# Changes to a nanobody against a MIP18 family-like domain-containing protein

The target is a MIP18 family-like domain-containing protein.

Target sequence: MTKRQVEAVLRGVMDPELGVNIVDLGLIYKIEINEQETMSKVRIVMTLTTPGCPLGGWFVDKVTEAVAEGLKLDKSQVTVEISFDPPWNQELMSEEAKAQLGF

Starting nanobody, numbered sequentially rather than by an antibody scheme: QVQLVESGGGSVQAGGSLRLSCAASGNPIRLFSMGWFRQGPGKEREGVASIIRSDGSTYYTDSVKGRFTISQDNAKNTIYLQMNSLKPEDTAMYFCAGEIFEGELTVNPDEFSYWGRGTQVTVSS

In silico complex, binder last:
Amino acid sequence: MTKRQVEAVLRGVMDPELGVNIVDLGLIYKIEINEQETMSKVRIVMTLTTPGCPLGGWFVDKVTEAVAEGLKLDKSQVTVEISFDPPWNQELMSEEAKAQLGF
Amino acid sequence: QVQLVESGGGSVQAGGSLRLSCAASGNPIRLFSMGWFRQGPGKEREGVASIIRSDGSTYYTDSVKGRFTISQDNAKNTIYLQMNSLKPEDTAMYFCAGEIFEGELTVNPDEFSYWGRGTQVTVSS
């Protein structure tokens, strides 16, 4: 499996408040794929637009489900971590997302 | 989505120089890393050079060190490959590659999700 396949799945995950996918929002920092003989693992590092966002747990669950289902993996093969280093800022959004949100 | 467009390829005699450009456009407006790859006749695609755009750190494969220089213009989302002292062995289709996600400084093609169509460089003896 490739980073591009994982990215395509992640582009299907929408922020429920903003209506923009999490890749275009600049929320995905790292996609790490570790392929092993018996089991592949995917590690995703992502952020939130605000550090106190109550949806953090929801995002972890939603991204885990989307990646597992989209790539036909068990959920135990997918790890999602939240990081605020660096902090998110609006310049991380794609041009399309900025236009859609009025930035 | 991200599109990468190479330009600047052409034919030169051995000892000559060329400068390749790769312009990035599309939905992801920020690439973490970019690189140059090449594929010669009957050969596998190989890494040439890469750059992490945030800190400007660069990597070169041994066969081009001292002859090729990768550089960037972040205001235009463009990287360049200055190729000096060209040899017939440098003849190849040259590809630009990019990745939006954080990673290591590398020329491993599996670490790059976005690819251009390539520009031909031909070096005659």

All structures and binding outcomes here are computed predictions, not measurements.

## Trial 1: E99T

Is E99T in the binder's CDR3 likely to be harmful to binding?

Result: Yes, likely harmful. Binder E99 only grazes target K3, yet with threonine there the nanobody has no reliable modelled pose. The acidic side chain may complement this basic part of the target even without close contact. The starting design remains the running best.

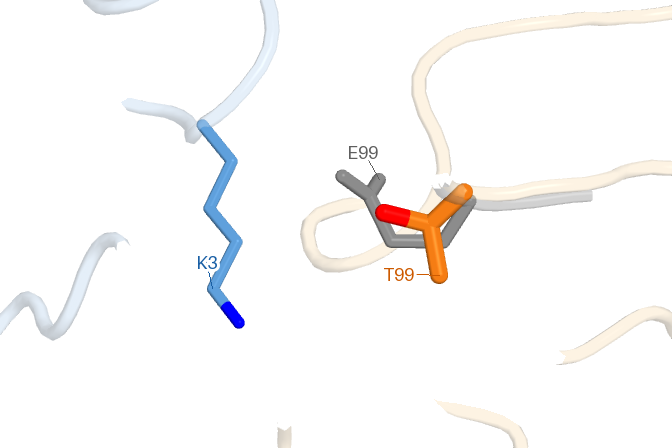
E99T beside target K3, with the old side chain in gray, the new one in orange and target residues in blue. In every panel, a dashed line is a polar contact in that particular model; the text goes by what most predictions agree on, which may be fewer bonds.

## Trial 2: E99Y

What is the predicted consequence of E99Y for target engagement?

Result: Probably weaker engagement. An aromatic ring in place of the glutamate near target K3 again leaves the binder's placement uncertain. A small and a large neutral residue both fall short, which suggests that charge matters more than size here. E99 stays.

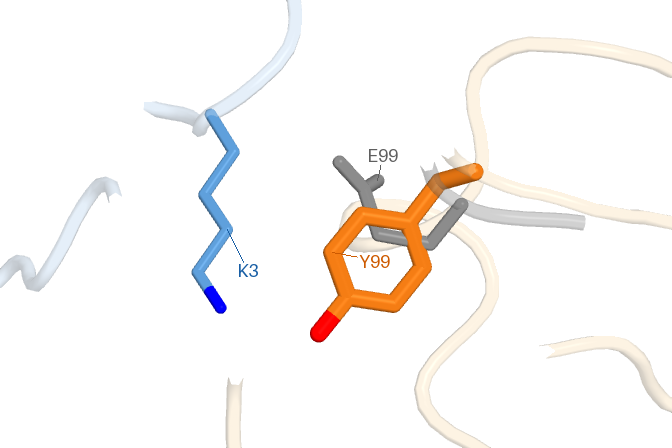
E99Y in the binder, shown with target K3.

## Trial 3: F32Y

Can the variant with F32Y in CDR1 be expected to out-bind the running best?

Result: Yes, it is predicted to. Neither phenylalanine nor tyrosine at binder position 32 keeps a consistent contact with the target, but binder N27 gains a hydrogen bond to the backbone of target E96. The added hydroxyl may act indirectly, by adjusting how CDR1 sits. F32Y is carried forward.

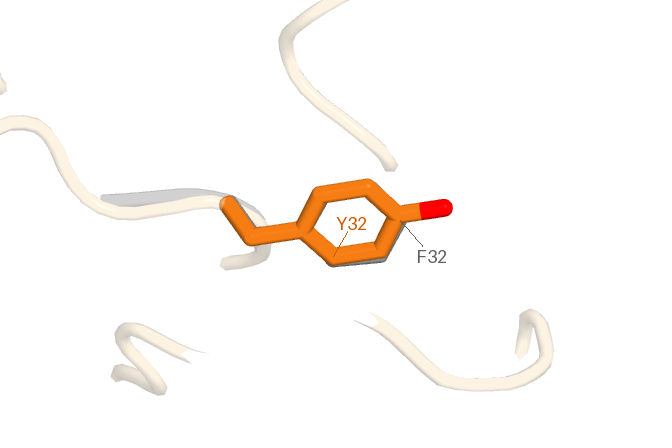
F32Y in the binder, with no target residue near enough to draw.

## Trial 4: N27D and S113N

Is a gain, a loss or no change expected from N27D in CDR1 together with S113N in CDR3?

Result: A large predicted loss. In the running best, binder N27 hydrogen bonds to target E96 and to the backbone of E95 and E96, while binder S113 rests against target R4. The variant cannot be placed with confidence. Aspartate gives up the amide donor and brings negative charge toward glutamates, and asparagine adds bulk at 113. Either change could be responsible, and neither is kept.

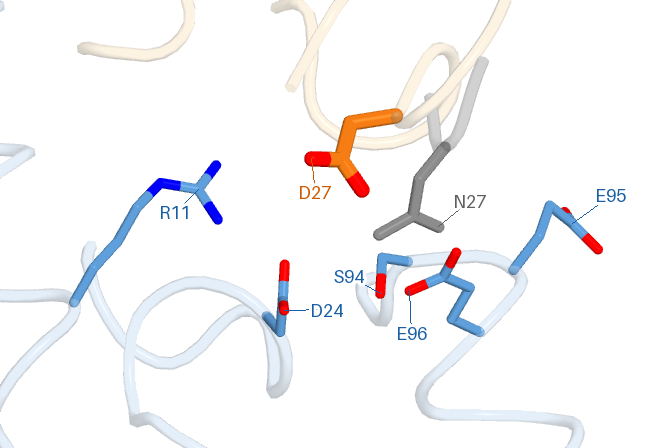
N27D, with the variant laid onto the earlier design's pose, among target R11, D24, S94, E95 and E96.

## Trial 5: N27T

Is the N27T variant predicted to bind better than, worse than or the same as the running best?

Result: Worse, by prediction. Binder T27 lies against target E95 and E96 and still hydrogen bonds to E96, but it lacks asparagine's bonds to their backbone. Reaching the target's main chain seems to be what counts here, and branched threonine may be poorly oriented for it. The change is dropped.

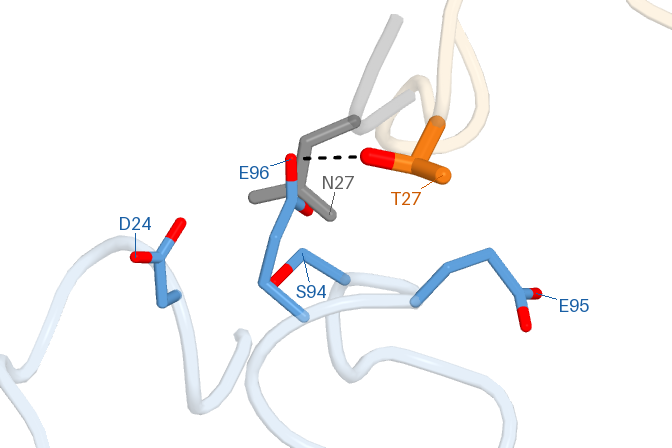
N27T with target D24, S94, E95 and E96.

## Trial 6: I100V

Is I100V in CDR3 expected to improve complementarity at the interface?

Result: No, predicted binding worsens sharply. Binder I100 makes only glancing contact with target E7 and R11, yet shortening it by a carbon leaves no dependable pose. Those contacts do not explain so large an effect, though isoleucine may help to shape the loop. I100 stays.

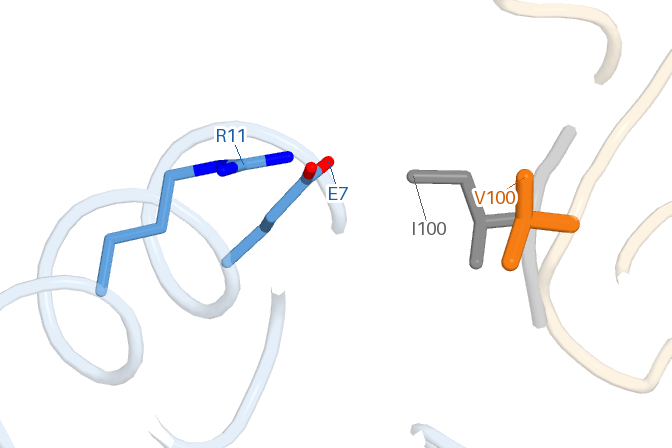
I100V next to target E7 and R11.

## Trial 7: F101V

Is F101V in CDR3 likely to harm binding?

Result: Yes, likely harmful. The ring of binder F101 sits against target E7, I28 and I31. Valine keeps I31, meets target K30 and makes a backbone hydrogen bond to target K3 in a shifted pose. Binder R30 now touches target L92, and binder E102 gains a salt bridge with target K30 and a main-chain bond with I31, but binder N27 loses its hold on target E96. The new contacts apparently do not repay the losses, and F101 stays.

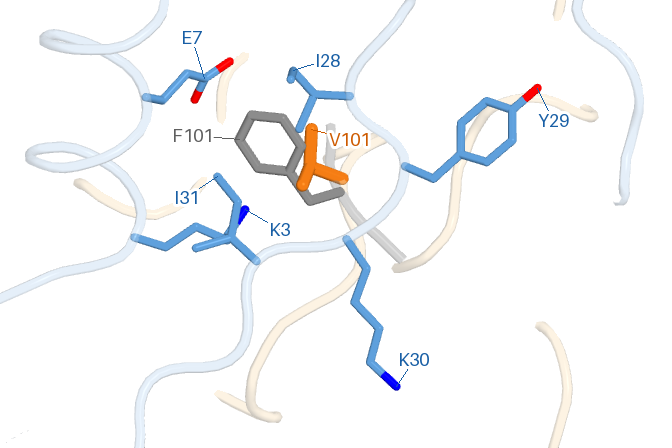
F101V among target K3, E7, I28, Y29, K30 and I31.

## Trial 8: P28V and Y114F

What are P28V in CDR1 and Y114F in CDR3 together predicted to do to target engagement?

Result: Probably no change in engagement. Binder P28 rests on target E95, and binder Y114 touches and hydrogen bonds to target E7, whereas neither replacement holds a lasting contact. The pose moves: binder N27 leaves target E96 for the backbone of M93, and binder I29 and R30 settle against target E91 and L92, respectively. Gains and losses seem to cancel, and the pair is not adopted.

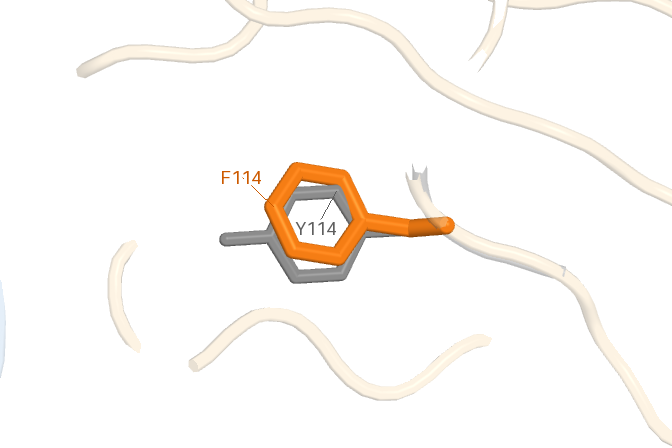
Y114F, with the old binder laid onto the new pose and no target residue close enough to draw.

## Trial 9: S113Q

Can the S113Q variant be expected to out-bind the running best?

Result: No, it is predicted to fall far short. Binder S113 fits against target R4, while the glutamine variant finds no convincing pose. Space at this position may be too tight for a longer side chain, even one able to form hydrogen bonds. The running best is unchanged.

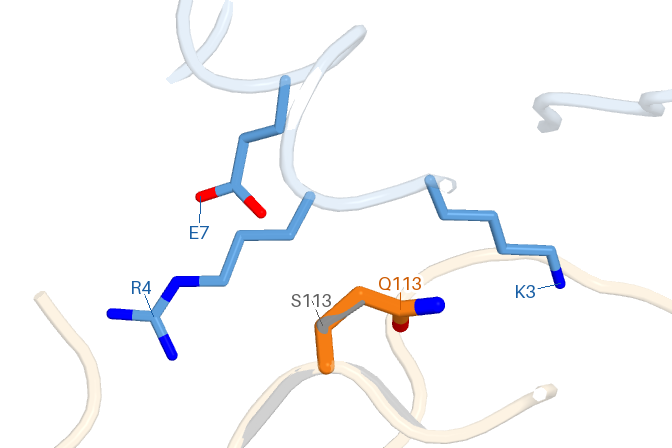
S113Q, with the variant laid onto the earlier design's pose, near target K3, R4 and E7.

## Trial 10: I100E

Does the prediction show a gain, a loss or no change from I100E?

Result: A large loss. Binder I100 brushes target E7 and R11, and with glutamate there the binding mode becomes uncertain. A carboxylate could in principle pair with R11, but it may also repel E7 and remove hydrophobic support from the loop. The change is discarded.

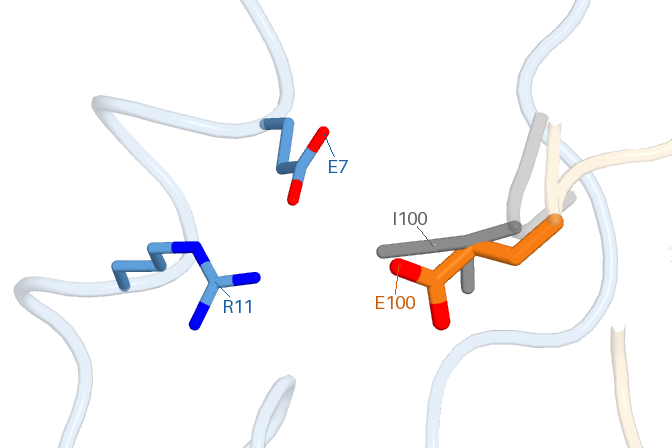
I100E alongside target E7 and R11.

## Trial 11: I100Y

Is predicted binding better, worse or the same with I100Y?

Result: Much worse. Tyrosine offers more surface than the isoleucine that skims target E7 and R11, but no trustworthy pose emerges. Smaller, charged and aromatic replacements all fare badly, so binder position 100 probably depends on isoleucine's particular shape, and it keeps that residue.

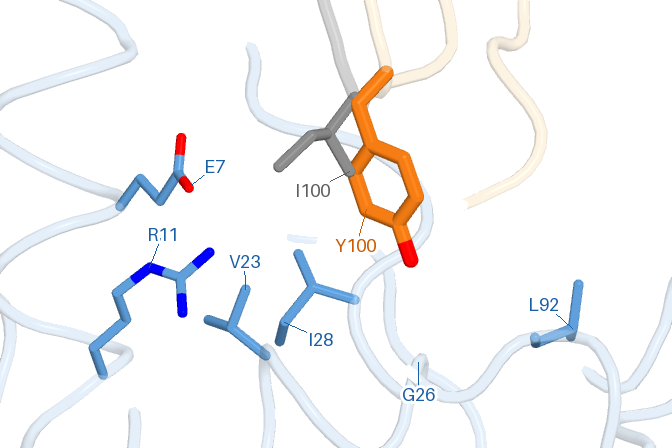
I100Y with target E7, R11, V23, G26, I28 and L92.

## Trial 12: F101L

Does F101L improve the modelled fit with the target?

Result: No, predicted binding worsens greatly. Leucine replaces the binder ring that covers target E7, I28 and I31, and the complex is no longer modelled reliably. Taken with F101V, this suggests that hydrophobicity alone is insufficient and that the patch suits a broad, flat side chain. F101 is retained.

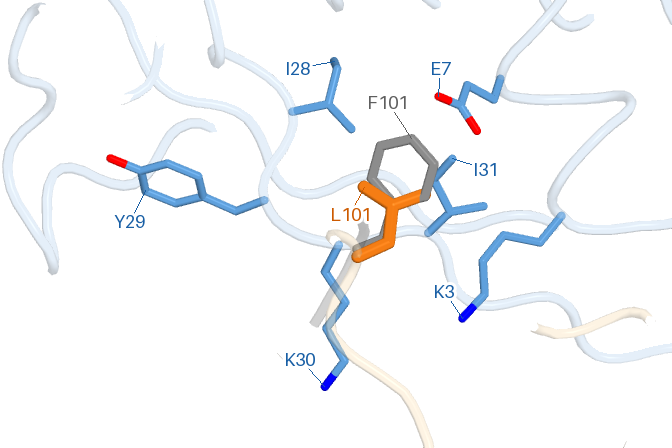
F101L surrounded by target K3, E7, I28, Y29, K30 and I31.

## Trial 13: S113G

Is S113G likely to be harmful to binding?

Result: No, likely beneficial. Glycine keeps only a light touch on target R4, where serine sits closely, and binder Y114 stops leaning on target E7. In exchange, binder E99 forms a salt bridge with target R4, and binder R30 reaches target L92. Removing the side chain plausibly clears room for the charge pair, which fits the poor showing of glutamine here. S113G joins F32Y in the running best.

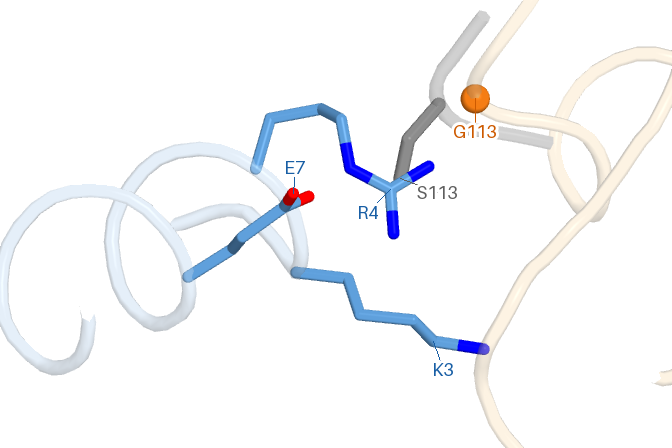
S113G near target K3, R4 and E7.

## Trial 14: Y114W

What consequence for target engagement is expected from Y114W?

Result: Probably weaker engagement. Binder Y114 hydrogen bonds to target E7, whereas tryptophan only skirts target R4, E7 and R11. The missing bond may not be the whole cause, since the variant with P28V and Y114F also lacks it and ties. The larger indole may be harder to accommodate. Y114 stays.

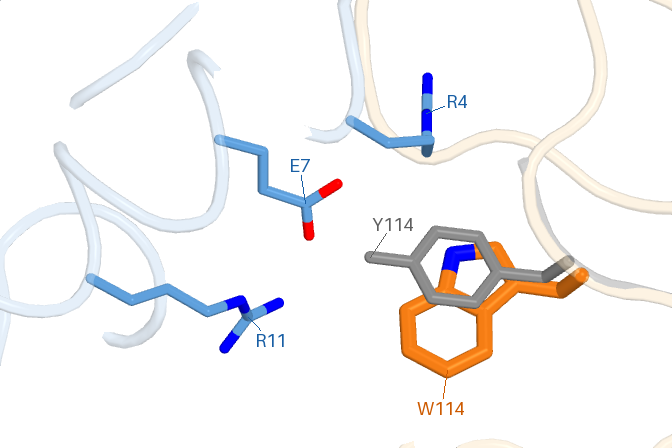
Y114W beside target R4, E7 and R11.

## Trial 15: E102R

Can the variant with E102R in CDR3 out-bind the running best in the prediction?

Result: Yes, it is expected to. Both residues lie against target Y29 and share a main-chain hydrogen bond with it, but arginine trades contact with target K30 for P86. Elsewhere, binder Q1 gains hydrogen bonds to target D24 and E96, and binder Y114 gains one to target R11. The backbone pairing survives the charge reversal, and the longer side chain probably helps by reaching further along the surface. E102R is carried forward.

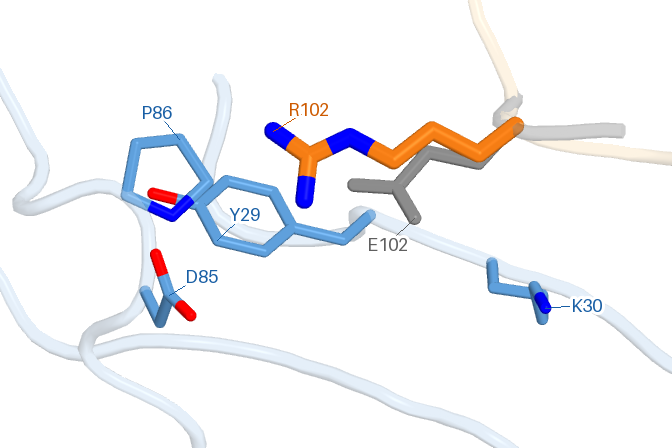
E102R with target Y29, K30, D85 and P86.

## Trial 16: L105V

Is a gain, a loss or no change predicted from L105V in CDR3?

Result: No appreciable change. Neither leucine nor valine at binder position 105 engages the target consistently, so this conservative swap probably has little to disturb. The running best keeps L105.

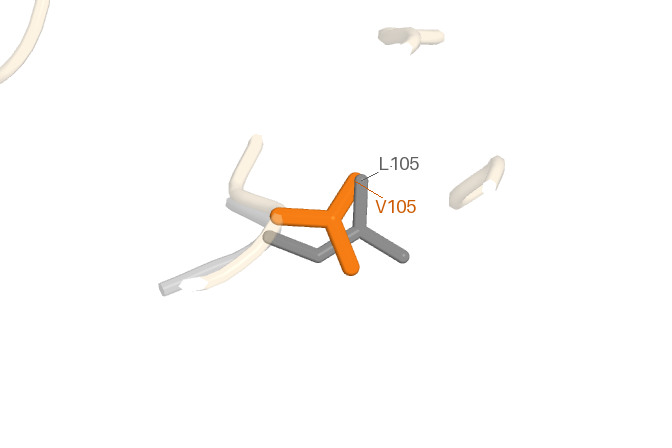
L105V in the binder, with no target residue within drawing range.

## Trial 17: G26A and F112Y

With G26A in CDR1 and F112Y in CDR3, is predicted binding better, worse or the same?

Result: Much worse. Binder G26 has a faint contact with target E95 that alanine lacks, and binder position 112 grazes target R4 with either ring. Binder Q1 loses its hydrogen bonds to target D24 and E96, and binder N27 loses the one it now makes to the backbone of target E91. Binder I29 gains contact with target S94, and binder Y114 bonds to target E7.

Alanine may restrict a turn that needs glycine, or the added hydroxyl may disturb CDR3, but the trial cannot separate these possibilities. Both changes are dropped.

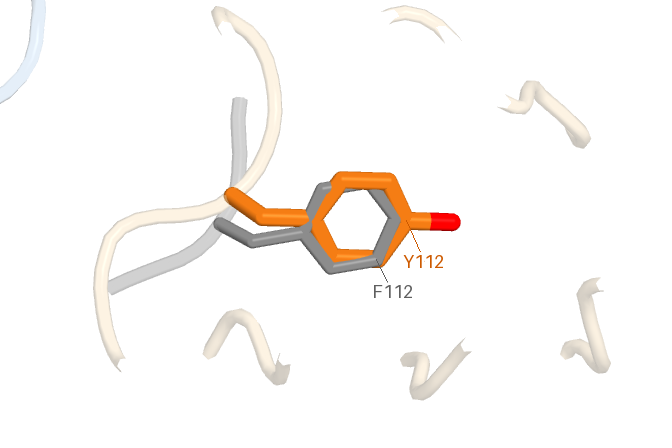
F112Y in the binder, with no target residue close enough to show.

## Trial 18: N27S and I29S

Are N27S and I29S, both in CDR1, expected to improve complementarity with the target?

Result: Yes, predicted binding improves. Binder N27 hydrogen bonds to the backbone of target E91 and M93, while S27 bonds to that of M93 and E95 and nestles against target S94. Binder I29 rests on target E91, which S29 hardly reaches. Binder Q1 also gains a hydrogen bond to target R11, and binder R102 gains one to the backbone of target D85. Small polar residues may let CDR1 seat more comfortably, although neither change can be credited alone. Both are kept.

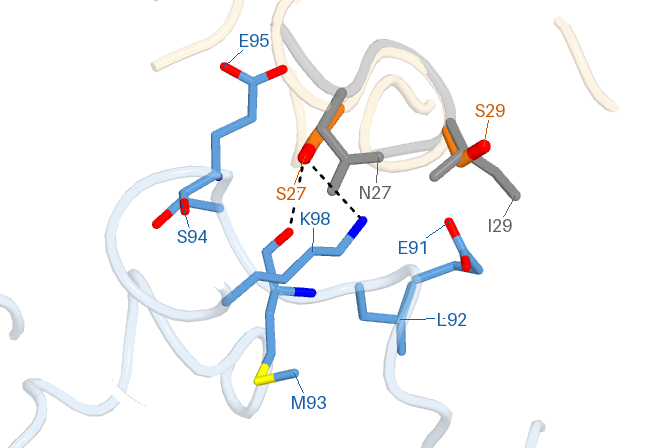
N27S and I29S with target E91, L92, M93, S94, E95 and K98.

## Trial 19: G113I

Is G113I likely to harm binding?

Result: Yes, likely very harmful. Binder G113 just meets target R4, whereas isoleucine presses against target E7. Binder S29 gains a hydrogen bond to the backbone of target E91, but binder Q1 loses bonds to target D24 and E96, and binder S27 loses its bond to the backbone of target M93. Bulk at 113 seems to act as a wedge, disturbing contacts elsewhere. G113 stays.

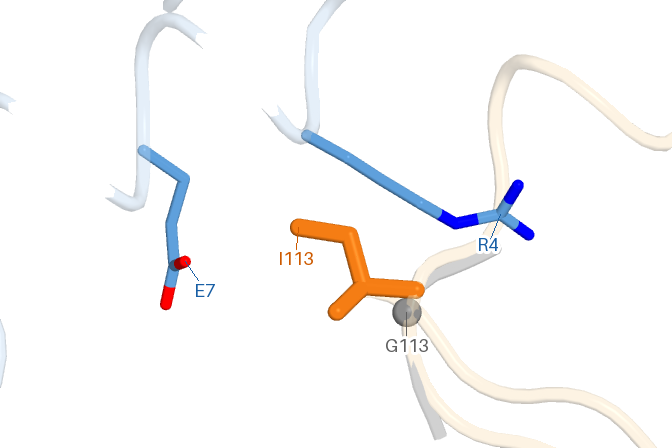
G113I next to target R4 and E7.

## The final design: N27S, I29S, F32Y, E102R and S113G

The overall best is the design from trial 18. It is predicted to bind far better than the start, and its interface is modelled with confidence.

Final sequence: QVQLVESGGGSVQAGGSLRLSCAASGSPSRLYSMGWFRQGPGKEREGVASIIRSDGSTYYTDSVKGRFTISQDNAKNTIYLQMNSLKPEDTAMYFCAGEIFRGELTVNPDEFGYWGRGTQVTVSS

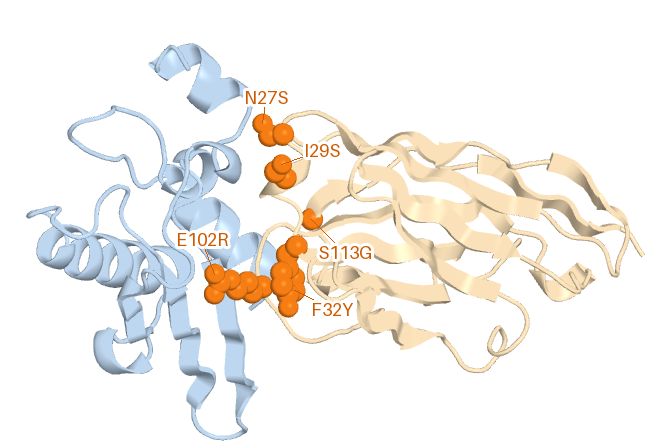
The whole final complex, with the target in pale blue, the binder in pale orange and the side chains that differ from the start as orange spheres.

## What this target wants from a binder

The predictions favor an interface built around CDR3. An aromatic binder F101 covers target K3, E7, V23, I28 and I31, and a long R102 pairs with the backbone of target Y29 while reaching that of D85. Acidic binder residues meet the target's basic ones: E99 forms salt bridges with target K3 and R4, and binder E111 with target K3. Isoleucine is preferred at binder position 100 and glycine at 113, while binder Y114 offers a hydrogen bond to target R11.

In CDR1, the predictions favor serines at 27 and 29, tested as a pair, with S27 bonding to the target's backbone, and tyrosine at 32, apparently for indirect support. Binder R30 lies along target L92 to S94, and framework Q1 bonds to target R11, D24 and E96. Like binder E111, these two are never varied, so their value is inferred from contacts alone.

In the binder, the predictions argue against removing the charge at 99, replacing I100, putting an aliphatic residue at 101, adding bulk at 113, and using threonine at 27 or tryptophan at 114. They also disfavor N27D with S113N and G26A with F112Y. As positions 99 and 100 show, light contact with the target does not make a residue safe to change.